The target is a NinX family phage protein from Pseudomonas aeruginosa.

Target sequence: MSETVEVKIWDLEGAALNWAVAFAENEEGLNVVPGWRMVALHNALYAPSSDWSQGGPLIEKHMVRTHYAADTEKRADAGCIAQTWRPYAEAYGRTLLIAACRAIVTAKLGETVNVPAELISMGGGE

Starting minibinder: NKNPTGAELKEMAKLRAEMDVVEAKGFDVQAQQAEVGNSSPPRMARLKAEFRALVTEWVNLLIALRAVQ

Predicted complex (target, then binder):
Amino acid sequence: MSETVEVKIWDLEGAALNWAVAFAENEEGLNVVPGWRMVALHNALYAPSSDWSQGGPLIEKHMVRTHYAADTEKRADAGCIAQTWRPYAEAYGRTLLIAACRAIVTAKLGETVNVPAELISMGGGE
Amino acid sequence: NKNPTGAELKEMAKLRAEMDVVEAKGFDVQAQQAEVGNSSPPRMARLKAEFRALVTEWVNLLIALRAVQ
């Protein structure tokens, strides 16, 4: 049994964020490869927060609005904003995919999520 | 499977050993990805493809192991 850690959505990145997306989507066949800090869905690498071929369909499915923050002091280090509407959720990230994935997870799970501890890393995975 | 046969125990051990090999290869590919970084997009693309194949192999071995257990 893997241990879990409660994580605020805005701190999620890499493999932890990818896991949270699969969990929020109620995906079956989710596996964690702890040493690699990667998530597999069925028999394939799952990385919607960094792979447009996986993240794009999620953006469409959840009707996520994405845009770039204005280059202001309030948004200088975030870069990207994403919003969902059923329910409303808003999230930020360094890329559109990160912001979108965080918004989807927020909409489905709220402001925190329990994530397998082995996916928490300083740099994250893909 | 509560009482695996000797053959089943041997197959379980073989599958676990194969998974260990795949895991070691995955660590090596990740190290190469870190070394390449942004210096060669074509090399990074090949390393990413190699890693995806290792993930698939690892999961298939896990499924086979669960089927014996």
């Amino acid at each position: 049994m893997s241990e879990t850690v409660e994580v605020k959505i805005w701190d999620l990145e890499g493999a932890a964020l990818n896991w949270a997306v699969a969990f929020a989507e109620n995906e079956e066949g989710l596996n964690v490869v702890p040493g690699w800090r990667m998530v597999a869905l069925h028999n394939a690498l799952y990385a919607p927060s960094s792979d447009w071929s996986q993240g794009g369909p999620l953006i469409e499915k959840h009707m996520v609005r994405t845009h770039y923050a204005a280059d202001t002091e309030k948004r200088a280090d975030a870069g990207c904003i994403a919003q969902t509407w059923r329910p409303y959720a808003e999230a930020y990230g360094r890329t559109l995919l990160i912001a979108a994935c965080r918004a989807i997870v927020t909409a489905k799970l709220g402001e925190t999520v329990n994530v397998p501890a082995e996916l928490i890393s300083m740099g994250g995975g893909e | 499977n509560k009482n695996p046969t000797g053959a089943e125990l041997k197959e379980m051990a073989k599958l676990r050993a194969e998974m260990d090999v795949v895991e070691a290869k995955g660590f090596d590919v990740q190290a190469q990805q870190a070394e390449v970084g942004n210096s060669s997009p074509p090399r990074m693309a090949r390393l990413k493809a190699e890693f995806r194949a290792l993930v698939t192999e690892w999961v298939n071995l896990l499924i086979a192991l669960r089927a014996v257990q």

Every structure and every effect on binding described here is a computed prediction, not a measurement.

## Mutant 1

What happens when the binder's second helix has aspartate in place of Phe51 and leucine in place of Arg66? Predicted binding is reduced. Neither this mutant nor the starting design can be placed reliably on the target, so no contacts explain the difference. The starting design remains the running best.

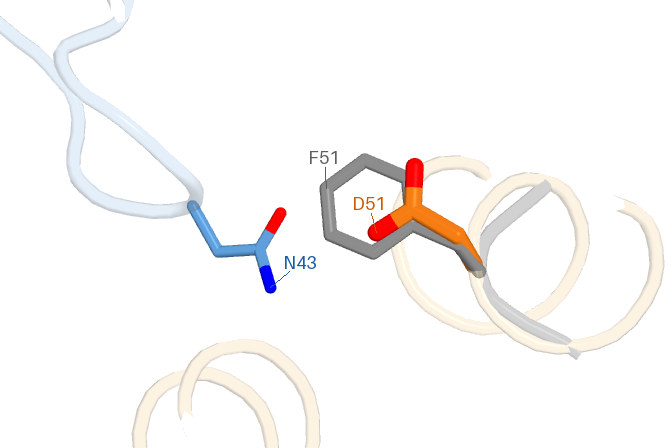
Aspartate (orange) in place of Phe51 (gray) near target Asn43 (blue), with the old binder laid onto the new pose. Only one of the repeated predictions is pictured each time, with dashes for its possible hydrogen bonds; some don't hold up in repeat predictions, and the text doesn't count them.

## Mutant 2

How does the second helix fare with alanine in place of Arg52, tyrosine in place of Trp58 and lysine in place of Leu61? Predicted binding is greatly improved, and a defined complex emerges. Tyr58 rests against target Val33 and Trp36, Ala52 grazes target Leu45, and Lys61 makes no lasting contact. Smaller side chains at 52 and 58 may let the helix approach these nonpolar residues, though no single mutation can be credited. All three carry forward in the new running best.

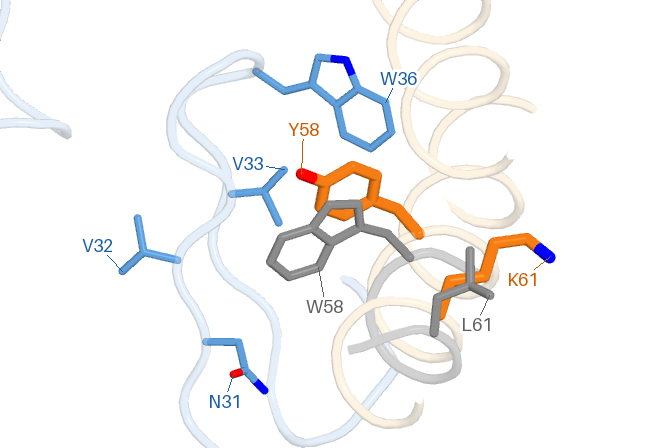
Tyrosine in place of Trp58 and lysine in place of Leu61, with target Asn31, Val32, Val33 and Trp36.

## Mutant 3

What follows from glutamate in place of Gln30 and alanine in place of Leu62? The predicted effect is strongly negative, and the binder's placement becomes uncertain. Gln30, on the first helix, lies against target Trp36 and hydrogen-bonds to its backbone, while Leu62 only brushes target Asn31. Glutamate adds a charge and lacks glutamine's donor group, which may cost that bond.

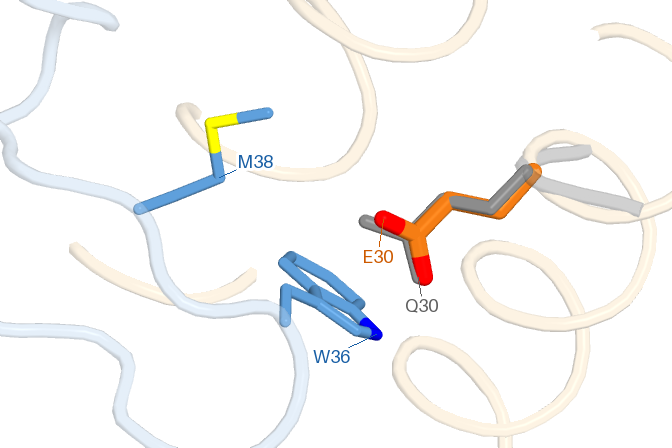
Glutamate in place of Gln30, overlaid on the earlier pose, with target Trp36 and Met38.

## Mutant 4

What about leucine in place of Gly26, glutamine in place of Thr56 and serine in place of Val59? This mutant is heavily disfavored by the calculation, which finds no reliable complex. In the running best, Gly26 skims target Trp36, while Thr56 and Val59 lie against target Asn43, the threonine hydrogen-bonding to its backbone. Leucine may crowd the tryptophan, glutamine may be too long for the bond, and serine offers less packing surface.

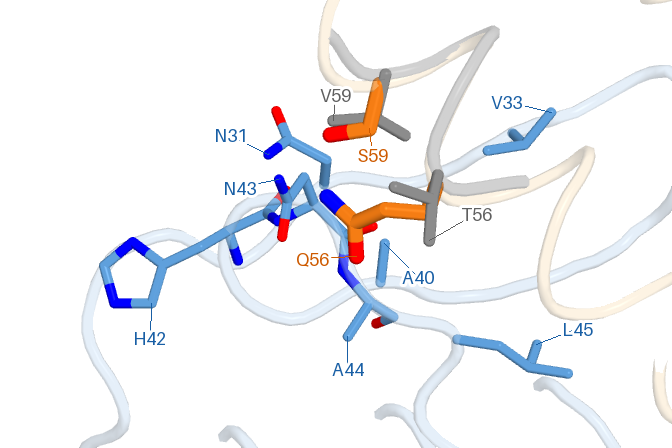
Serine in place of Val59 and glutamine in place of Thr56, overlaid on the earlier pose near target Asn43.

## Mutant 5

How does the binder respond to valine in place of Glu23, tryptophan in place of Phe27 and glycine in place of Asn60? Predicted binding is sharply reduced, with no dependable pose. Glu23 ordinarily touches target Trp36 and bonds to it through the binder's backbone, Phe27 covers target Gly35 and Trp36, and Asn60 hydrogen-bonds to target Asn43. Glycine has no side chain to bond with and tends to loosen helices, while the larger ring at 27 may fit poorly.

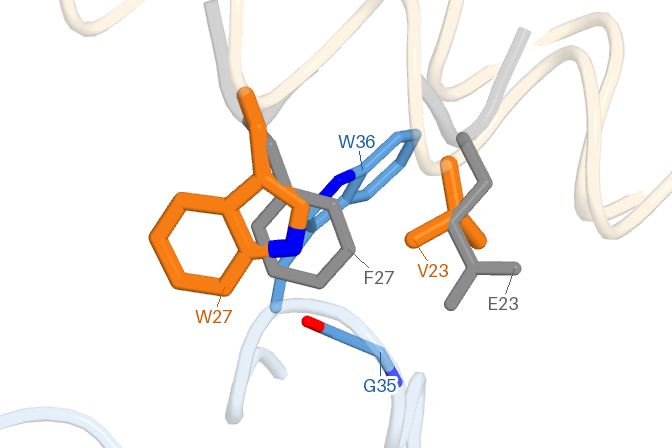
Valine in place of Glu23 and tryptophan in place of Phe27, with target Gly35 and Trp36.

## Mutant 6

What comes of leucine in place of Phe51, alanine in place of Val59 and lysine in place of Arg66? The combination is expected to reduce affinity. Each position keeps its target partners: Trp36 and Met38 for 51, Asn43 for 59, and a hydrogen bond to Asn31 for 66. Elsewhere, target Trp36 gains binder Leu54 but loses Tyr58, and binder Val55 reaches target Met38. Smaller side chains may pack less fully, but the contacts offer no clear cause.

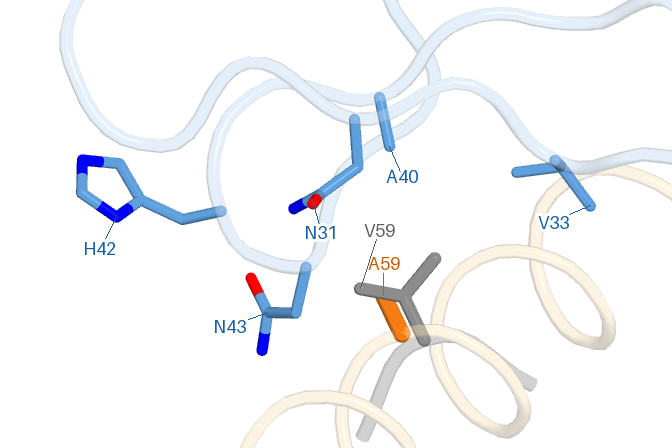
Alanine in place of Val59, with target Asn31, Val33, Ala40, His42 and Asn43.

## Mutant 7

Where do aspartate in place of Glu23 and tryptophan in place of Tyr58 lead? Predicted binding is greatly reduced. Asp23 keeps the backbone hydrogen bond to target Trp36 and adds another, but loses glutamate's packing. Trp58 retains tyrosine's partners and reaches target Pro34, while binder Leu54 meets Trp36. Added contacts need not mean a better fit: aspartate may be too short, or tryptophan too bulky.

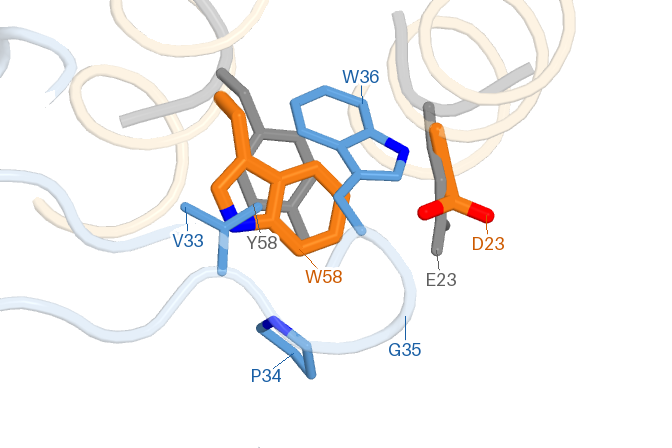
Tryptophan in place of Tyr58 and aspartate in place of Glu23, with target Val33 through Trp36.

## Mutant 8

What is the effect of tyrosine in place of Phe27 and tryptophan in place of Arg66? The calculation strongly disfavors the pair and cannot settle on a pose. Tyrosine adds a hydroxyl to the ring that lies on target Gly35 and Trp36, where a polar group may be unwelcome. Tryptophan replaces the long, flexible donor that reaches target Asn31. Either could be responsible.

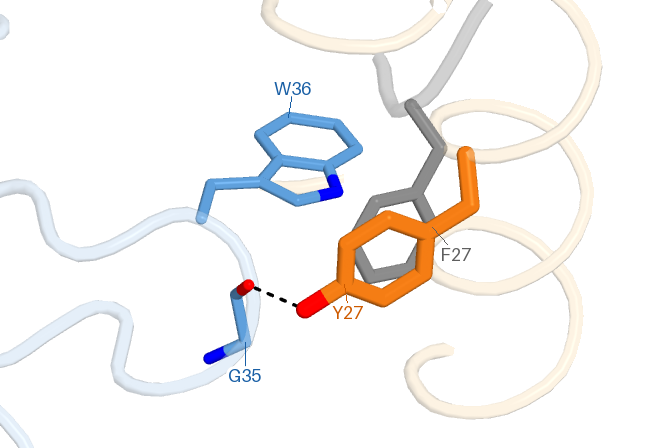
Tyrosine in place of Phe27, with target Gly35 and Trp36.

## Mutant 9

How do arginine in place of Glu23, tryptophan in place of Phe51 and serine in place of Arg66 perform? Their predicted effect is very negative, leaving the complex undefined. The charge at 23 reverses beside target Trp36, the larger ring at 51 may crowd target Trp36 and Met38, and serine is probably too short to reach target Asn31.

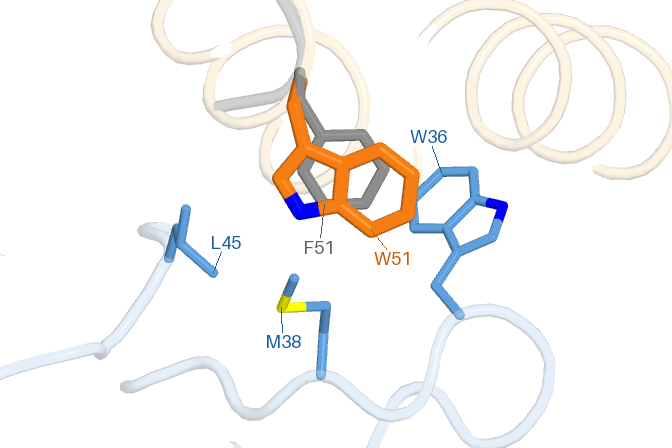
Tryptophan in place of Phe51, overlaid on the earlier pose, with target Trp36, Met38 and Leu45.

## Mutant 10

What if the binder has tryptophan in place of Tyr58 and leucine in place of Lys61? This is expected to reduce affinity greatly, and no reliable pose remains. Both mutations restore starting residues, so Ala52 alone is not enough to define the complex. Tyr58 touches target Val33 and Trp36 whereas Lys61 has no steady partner, which suggests that ring size matters, although an indirect role for lysine remains possible.

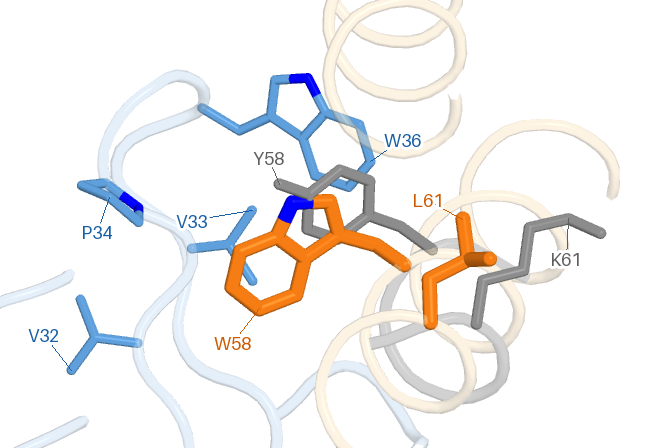
Tryptophan in place of Tyr58 and leucine in place of Lys61, with target Val32, Val33, Pro34 and Trp36.

## Mutant 11

What results from methionine in place of Phe51 and asparagine in place of Ile63? The predicted effect is strongly positive. Met51 keeps phenylalanine's contacts with target Trp36 and Met38, and binder Leu54 joins the packing around Trp36. Flexible methionine may mold to these side chains better than a rigid ring. Position 63 has no persistent target contact before or after, yet making it polar could also contribute. This mutant, with both mutations, becomes the running best.

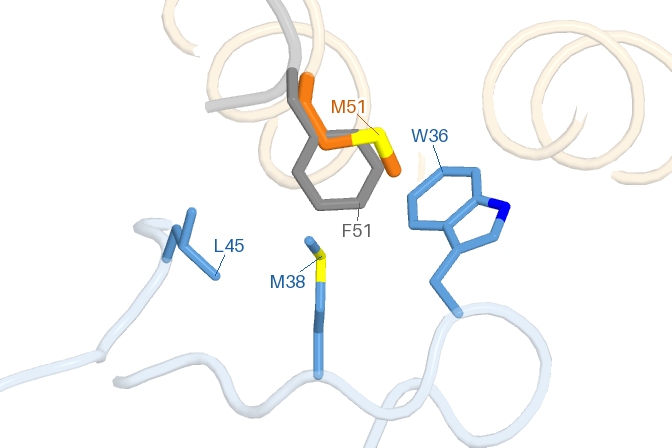
Methionine in place of Phe51, with target Trp36, Met38 and Leu45.

## Mutant 12

How does the first helix take isoleucine in place of Val22 and valine in place of Gly26? Predicted binding is much reduced, and the binder has no clear position. Val22 rests on target Trp36 and Gly26 just reaches it. Both mutations add bulk there, perhaps filling space that the target's ring needs.

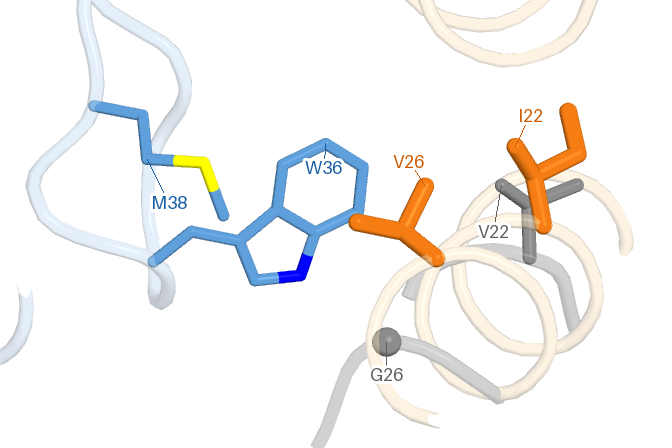
Valine in place of Gly26 and isoleucine in place of Val22, with target Trp36 and Met38.

## Mutant 13

What do valine in place of Met51, asparagine in place of Leu54 and tryptophan in place of Val59 bring? They are strongly disfavored by the calculation, which yields no trustworthy pose. Met51 and Leu54 give target Trp36 a nonpolar surface, which a shorter valine and a polar asparagine probably erode. Tryptophan may also be too large for Val59's place against target Asn43.

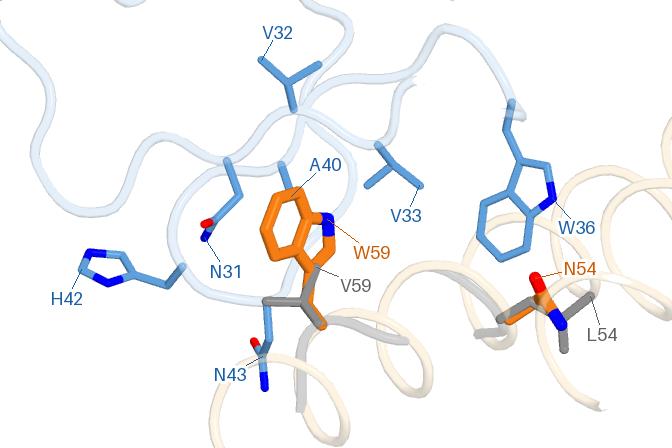
Tryptophan in place of Val59 and asparagine in place of Leu54, overlaid on the earlier pose near target Trp36 and Asn43.

## Mutant 14

What changes with leucine in place of Ala52 and histidine in place of Thr56? The pair is expected to reduce affinity sharply, and the pose becomes uncertain. In the running best, Ala52 sits against target Leu45 and Thr56 bonds to the backbone of target Asn43. Larger side chains may push the helix away from this loop.

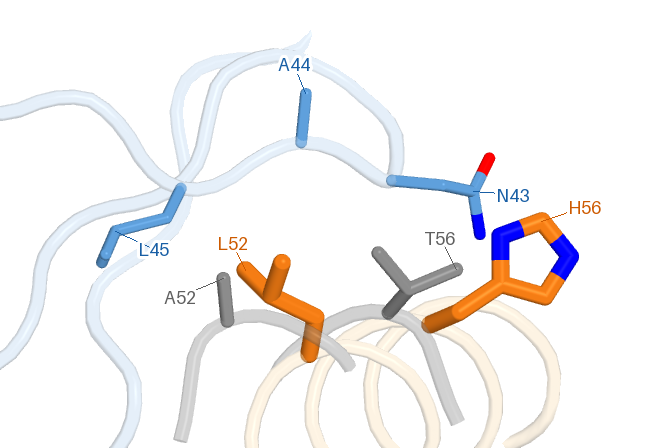
Histidine in place of Thr56 and leucine in place of Ala52, with target Asn43, Ala44 and Leu45.

## Mutant 15

How do lysine in place of Glu23, leucine in place of Gln30 and isoleucine in place of Thr56 fare? Predicted binding is greatly reduced. Lys23 keeps the backbone hydrogen bond to target Trp36 but stops packing against it. Leu30 and Ile56 still touch target Trp36 and Asn43, respectively, but cannot hydrogen-bond to their backbones. These losses plausibly outweigh a new contact between binder Tyr58 and target Pro34.

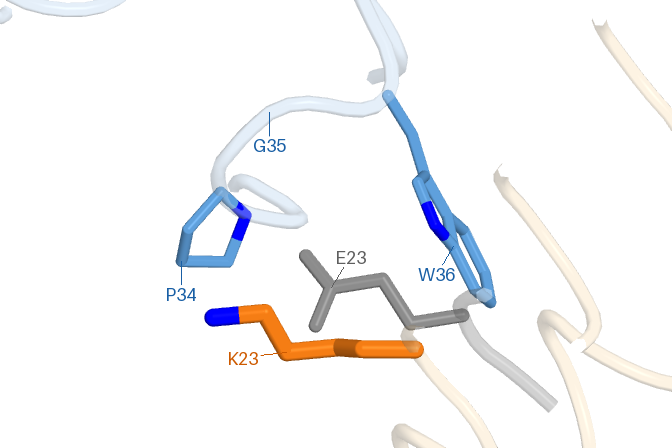
Lysine in place of Glu23, with target Pro34, Gly35 and Trp36.

## Mutant 16

What happens with isoleucine in place of Val22, alanine in place of Glu23 and glutamate in place of Met51? The predicted effect is strongly negative, without a reliable complex. All three positions border target Trp36. Isoleucine adds bulk, alanine removes packing surface, and glutamate brings a charge that probably suits neither Trp36 nor target Met38.

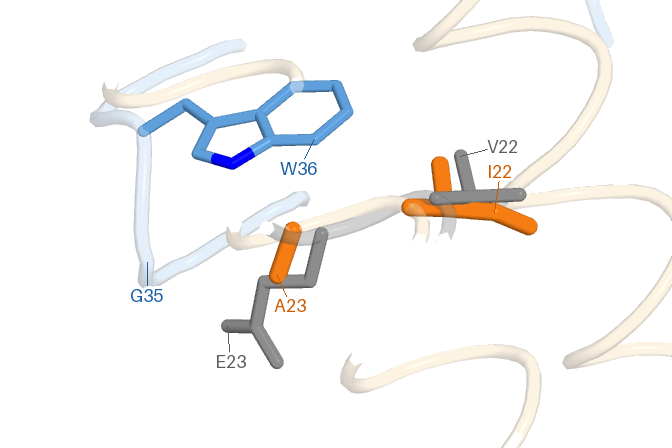
Alanine in place of Glu23 and isoleucine in place of Val22, with target Gly35 and Trp36.

## What the predictions favor

The best design overall is mutant 11, whose predicted binding is greatly improved over the start. It carries Met51, Ala52, Tyr58, Lys61 and Asn63, and its interface is modelled with confidence.

Final sequence: NKNPTGAELKEMAKLRAEMDVVEAKGFDVQAQQAEVGNSSPPRMARLKAEMAALVTEYVNKLNALRAVQ

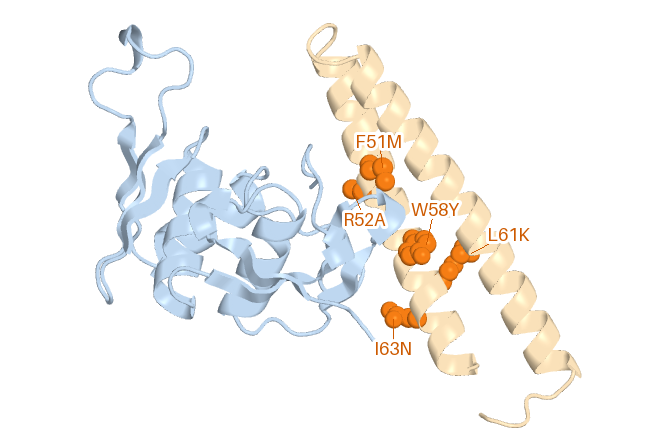
The final complex, with the target pale blue, the binder pale orange and side chains that differ from the start as orange spheres.

The predictions favor a binder that surrounds target Trp36 with two helices. The first supplies a compact Val22, an aromatic Phe27, and Glu23 and Gln30, which combine packing with hydrogen bonds, while Gly26 appears to leave room. The second adds flexible, nonpolar Met51, aliphatic Leu54 and Val55, and the ring of Tyr58, which also covers target Val33.

Along the target's Asn43 to Leu45 loop, they favor modest side chains: Ala52, Val55 and Val59 for packing, Thr56 and Asn60 for hydrogen bonds. The long Arg66 reaches target Asn31.

Disfavored mutants add bulk at binder positions 22, 26, 52 or 56, put tryptophan at 58, place a charge at 51, or replace Glu23, Phe27 or Gln30. Because the mutations always come in groups, each of these preferences is an inference.